# Side-chain changes in a minibinder against ribosomal protein eL20

The site considered here on the large ribosomal subunit protein eL20 mixes long, positively charged side chains with tyrosine rings, polar amides and a loop proline. A binder must cover the nonpolar parts of this surface while leaving its polar groups either paired or open to water. All structures and outcomes described here come from a structural model and are plausible predictions, unverified by experiment.

Target sequence: MSEVKVFRVMGELRKPNYQSKFTKEVAALKPEQAIEMIYTNIGSKHRAKRYQIKIDKVEEISPERIESPTIRKLTLTEEETRS

Starting binder sequence: SEMVLEGMRDLMEELMRVINRFVRRYGFSKRAKQELIDELFRVMDDVEREIEANPVYSQSREALMALLRRWYRIFVRRARRLVKVLLKRQAANQ

At the start, the binder's first helix presents Leu5, Met8, Arg9, Met12, Glu13 and Met16 to the target, and its second adds Phe41, Met44 and Glu48. Each variant is made from, and compared with, the best design so far, called the template.

## Arg9Leu

Arg9Leu is predicted to be tolerated, with no clear gain, and is not adopted. Binder Arg9 hydrogen-bonds to the backbone of target Tyr51 and Ile53 and lies against Tyr51 and Lys54, but sits near the like charge of target Arg14. Leucine gives up the hydrogen bonds and rests on Arg14 and Lys54, while binder Met12 loses touch with target Gln52. Relief of charge repulsion may roughly offset these losses.

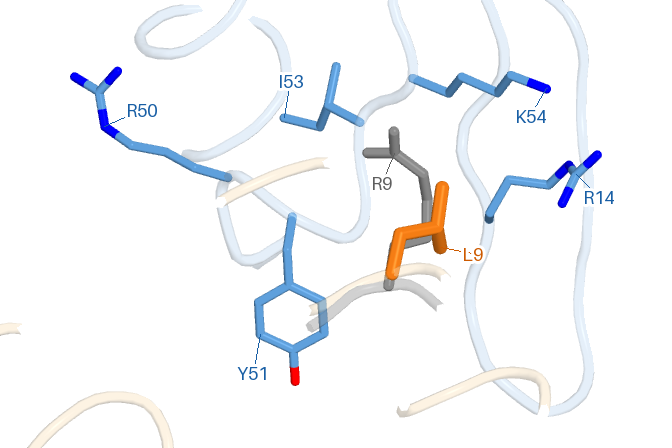
Arg9Leu, with the old side chain in gray, the new one in orange, and target Arg14, Arg50, Tyr51, Ile53 and Lys54 in blue. Dashes in these pictures mark polar contacts in a single prediction; a bond that most other predictions lack is treated as absent in the text.

## Met44Ile

Met44Ile is predicted to be severely damaging and is discarded. In the template, Met44 reaches from the second helix to target Tyr51. The variant has no reliably modelled binding position, so the cause is uncertain, but the shorter, β-branched isoleucine may be unable to meet the ring as flexible methionine does.

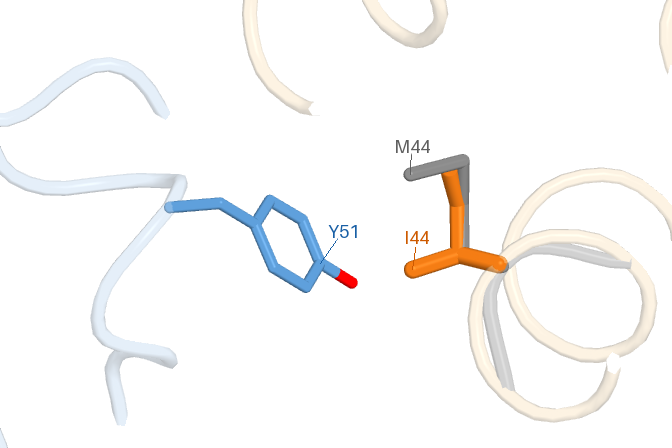
Met44Ile superimposed on the template's pose, beside target Tyr51.

## Met12Thr

The Met12Thr variant is predicted to bind more weakly, so the template stands. Binder Met12 lies among target Pro16, Tyr51 and Gln52. The model cannot place the variant with confidence; plausibly, threonine is too short to span these residues.

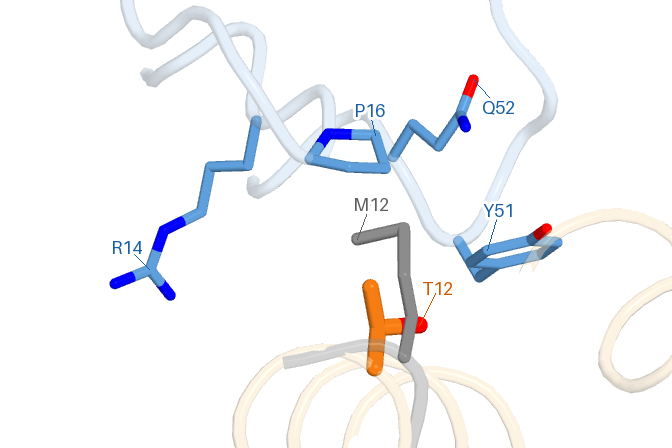
Met12Thr with target Arg14, Pro16, Tyr51 and Gln52.

## Met12Leu

Met12Leu is computed to be unfavorable and is also dropped. Leucine preserves nonpolar character, yet no dependable arrangement emerges to replace the methionine's contacts with target Pro16, Tyr51 and Gln52. This suggests that reach or shape matters here, beyond hydrophobicity.

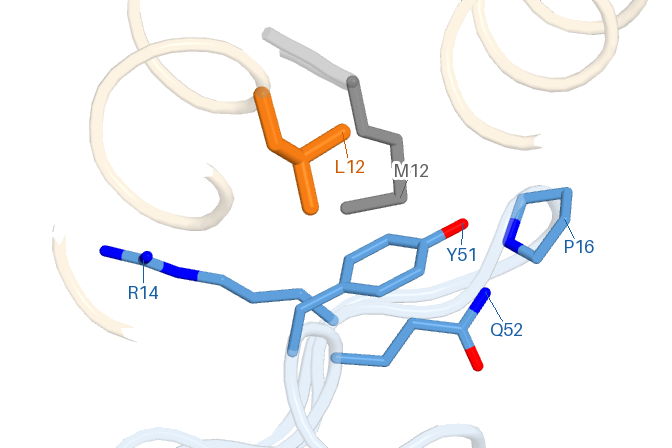
Met12Leu with target Arg14, Pro16, Tyr51 and Gln52.

## Met16Glu

Met16Glu is predicted to diminish binding and is not retained. Binder Met16 covers target Pro16, whereas the variant's placement is uncertain. A carboxylate is costly to remove from water and is probably a poor partner for the proline ring, which offers it no hydrogen bond.

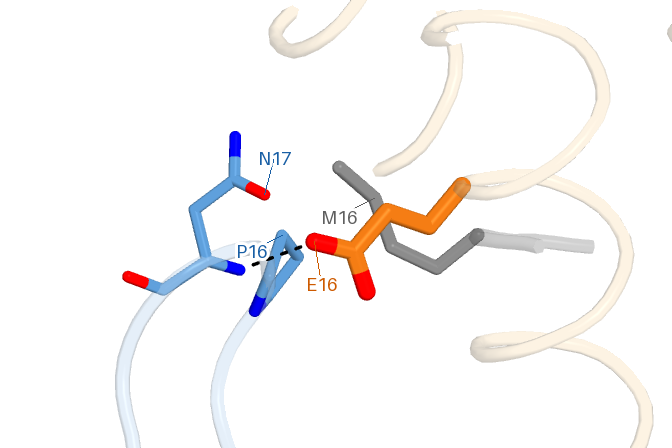
Met16Glu near target Pro16 and Asn17.

## Glu13Gln + Asp45Gln

With Glu13Gln + Asp45Gln, the binder is predicted to bind much more weakly, and both mutations are set aside. Binder Glu13 forms a salt bridge with target Arg14, while Asp45, on the second helix, only grazes target Lys49. The variant yields no trustworthy complex. Removing negative charge opposite a basic surface is a likely cause, although the two mutations cannot be separated.

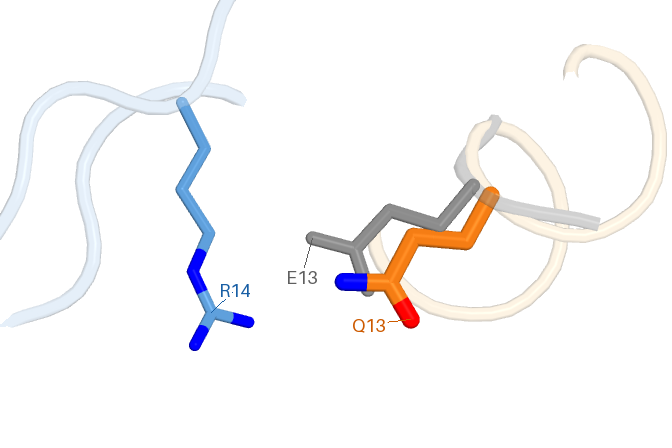
The Glu13Gln mutation beside target Arg14.

## Met12Tyr

Met12Tyr is predicted to boost binding greatly, and this variant becomes the template. Tyrosine keeps methionine's contacts with target Tyr51 and Gln52, leaves Pro16, and adds hydrogen bonds to Gln52 and the backbone of Arg14. A rigid ring with a polar tip appears to suit a spot that offers both packing surface and hydrogen-bond partners.

Nearby, binder Ile37 now meets target Pro16, and binder Phe41 meets target Gln52. Binder Arg9 no longer crowds the charge of target Arg14, though it loses its hydrogen bond to the Tyr51 backbone.

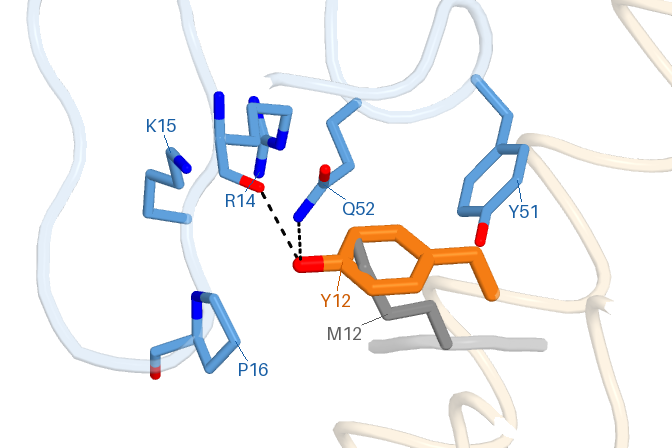
Met12Tyr among target Arg14, Lys15, Pro16, Tyr51 and Gln52.

## Leu5Phe

Leu5Phe is computed to be unfavorable and is not carried forward. In the current template, Leu5, early in the first helix, touches target Tyr39, Arg50 and Tyr51. Phenylalanine retains only Arg50, although binder Phe41 gains contact with Tyr51. The larger ring may fit poorly beside the target tyrosines.

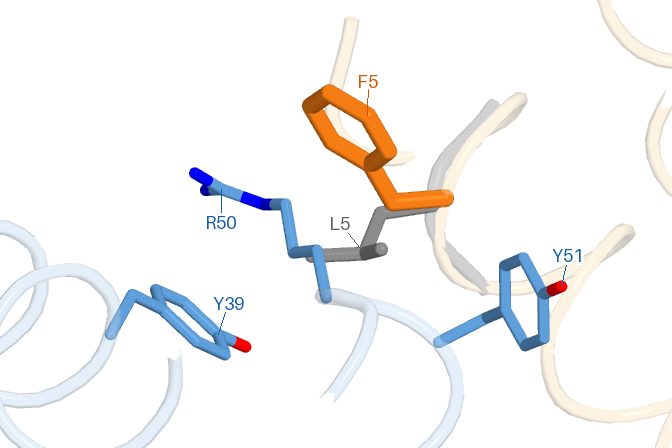
Leu5Phe with target Tyr39, Arg50 and Tyr51.

## Leu5Asn

Leu5Asn is predicted to be tolerated, leaving the template unchanged. Asparagine gives up leucine's packing and merely brushes target Arg50. Binder Arg9 also loses its hydrogen bond to the target Ile53 backbone, while binder Phe41 picks up target Tyr51. Nonpolar packing at position 5 thus seems dispensable, and its loss alone is unlikely to explain the phenylalanine result.

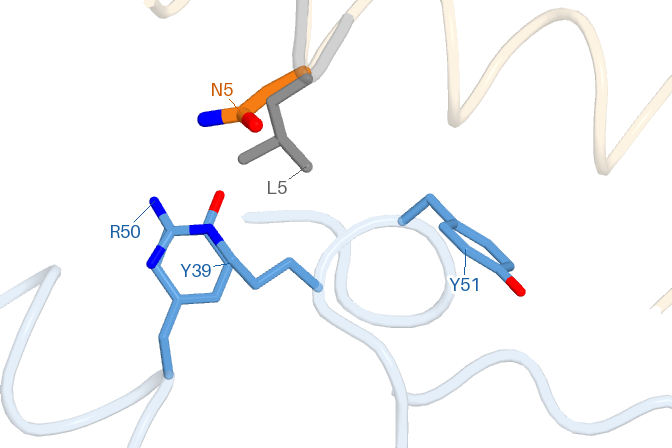
Leu5Asn with target Tyr39, Arg50 and Tyr51.

## Tyr12Gln + Leu15Met

Tyr12Gln + Leu15Met is predicted to diminish binding sharply and is rejected. Glutamine preserves the hydrogen bonds to target Gln52 and the Arg14 backbone, but leans on Pro16 instead of Tyr51 and Gln52. Binder Lys33 loses a hydrogen bond to target Asn17 and binder Phe41 parts from Gln52, while binder Arg9 regains its bond to the Tyr51 backbone.

Neither residue at binder position 15 contacts the target consistently. Loss of the aromatic ring is therefore the likelier cause, though an indirect effect of Leu15Met cannot be excluded.

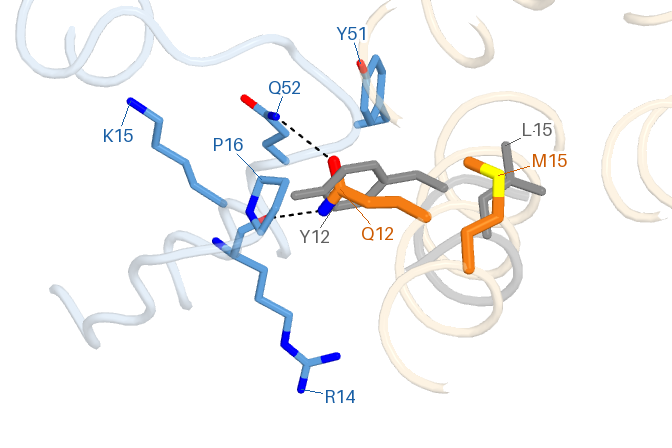
Tyr12Gln + Leu15Met with target Arg14, Lys15, Pro16, Tyr51 and Gln52.

## Met16Leu

Met16Leu is computed to be about neutral, and methionine stays. Both side chains rest against target Pro16, so this contact apparently needs nonpolar surface more than a particular shape.

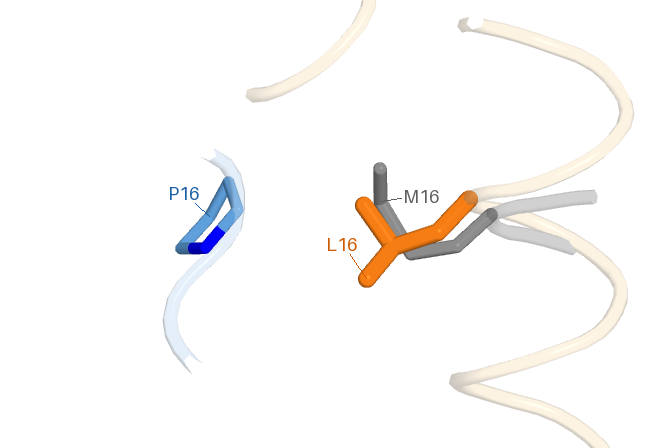
Met16Leu beside target Pro16.

## Met16Arg + Phe41Tyr

The Met16Arg + Phe41Tyr variant is predicted to bind about as tightly as the template and does not replace it. Arginine still covers target Pro16, presumably through its aliphatic stem, which is longer than glutamate's. At binder position 41, tyrosine keeps the Pro16 contact and exchanges packing against target Gln52 for a hydrogen bond to it. The mutations may each be neutral or may offset one another.

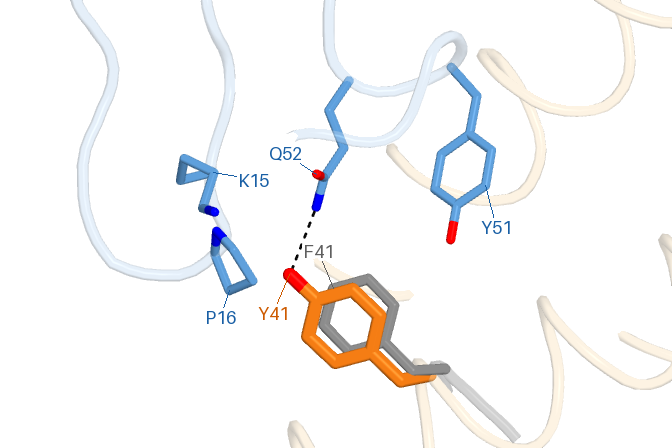
The Phe41Tyr mutation with target Lys15, Pro16, Tyr51 and Gln52.

## Tyr12Val + Met44Ile

Tyr12Val + Met44Ile is computed to be strongly unfavorable and is discarded. Both original residues touch target Tyr51, and binder Tyr12 also hydrogen-bonds to target Gln52 and the Arg14 backbone. The model finds no convincing placement for the variant. Valine lacks tyrosine's reach and hydroxyl, but Met44Ile alone is already very damaging in the starting design, so valine's share is unknown.

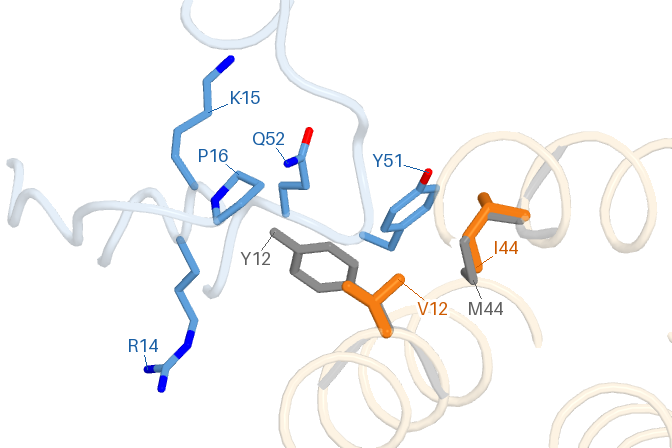
Tyr12Val + Met44Ile superimposed on the template's pose, with target Arg14, Lys15, Pro16, Tyr51 and Gln52.

## Arg9Trp + Phe41Tyr

The Arg9Trp + Phe41Tyr variant is predicted to bind more tightly and becomes the template. Before the change, binder Arg9 hydrogen-bonds to target Tyr39 and the Ile53 backbone and touches Tyr51 and Lys54. Tryptophan instead lies across target Arg14, Gln52, Ile53 and Lys54. Binder Tyr41 again touches target Pro16 and replaces phenylalanine's packing on Gln52 with a hydrogen bond.

A broad, uncharged ring plausibly suits the aliphatic stems of these basic residues. Neither mutation is tested alone, however, so the gain belongs to the pair.

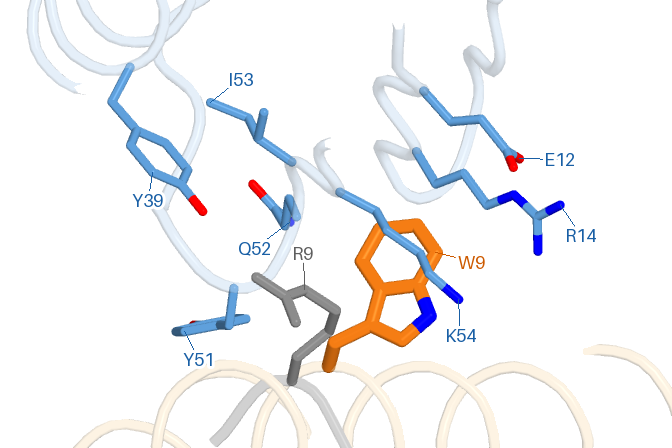
The Arg9Trp mutation with target Glu12, Arg14, Tyr39, Tyr51, Gln52, Ile53 and Lys54.

## Trp71Tyr

Trp71Tyr is predicted to leave binding essentially unchanged and is not adopted. This position lies on the binder's fourth helix, where neither ring makes lasting contact with the target.

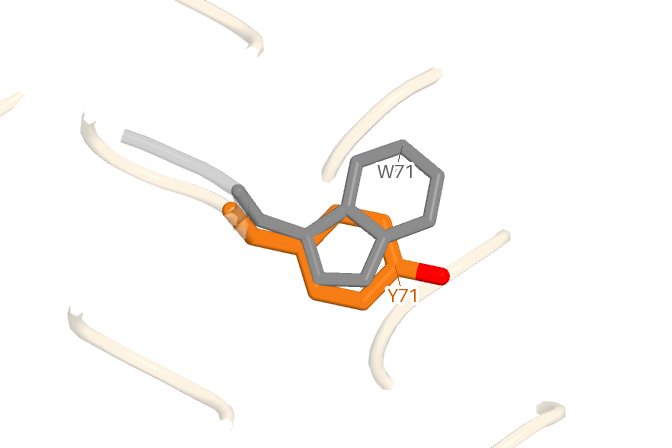
Trp71Tyr, with no target residue near enough to be drawn.

## Leu5Asp

Leu5Asp is predicted to be advantageous and is kept. In this template, Leu5 lies against target Tyr39 and Arg50; aspartate replaces that packing with a salt bridge to Arg50. Because the similarly sized but neutral asparagine brings no gain in an earlier template, the negative charge is the probable source of the benefit.

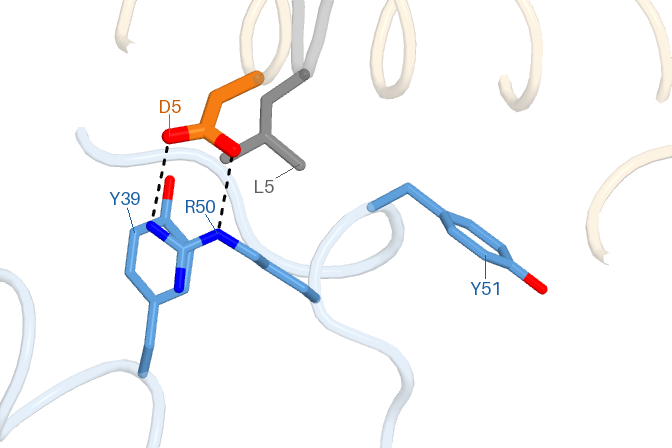
Leu5Asp with target Tyr39, Arg50 and Tyr51.

## Leu5Asp + Arg9Trp + Met12Tyr + Phe41Tyr

The best design overall carries these four mutations. It is predicted to bind much more tightly than the starting binder, and its interface is modelled with confidence.

Final binder sequence: SEMVDEGMWDLYEELMRVINRFVRRYGFSKRAKQELIDELYRVMDDVEREIEANPVYSQSREALMALLRRWYRIFVRRARRLVKVLLKRQAANQ

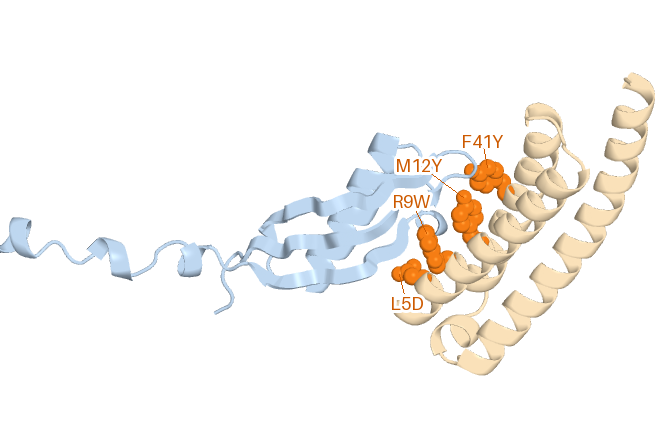
The final complex, with the target in pale blue, the binder in pale orange and the side chains that differ from the start as orange spheres.

## What the predictions favor at this site

The predictions favor an interface centered on tyrosine at binder position 12, which packs against target Arg14, Tyr51 and Gln52 while hydrogen-bonding to Gln52 and the Arg14 backbone. Binder Trp9 and Tyr41 are favored as a pair, the former covering target Arg14 and Gln52 through Lys54, the latter hydrogen-bonding to Gln52. Acidic residues are favored where they face target arginines, with binder Asp5 opposite Arg50 and binder Glu13 opposite Arg14.

Around these, binder Met8, Met44 and Glu48 enclose target Tyr51, binder Met16 and Ile37 cover target Pro16, and binder Lys33 hydrogen-bonds to target Asn17 and the Pro16 backbone. Of these supporting positions, only 16 and 44 are varied. Position 44 prefers methionine to isoleucine by a wide margin, whereas position 16 appears to accept various side chains that offer the proline enough aliphatic surface.

The predictions argue against threonine or leucine at position 12, isoleucine at 44, glutamate at 16 and phenylalanine at 5. Paired mutations also caution against giving up the Tyr12 ring, even when its hydrogen bonds survive, and against neutralizing Glu13 and Asp45 together.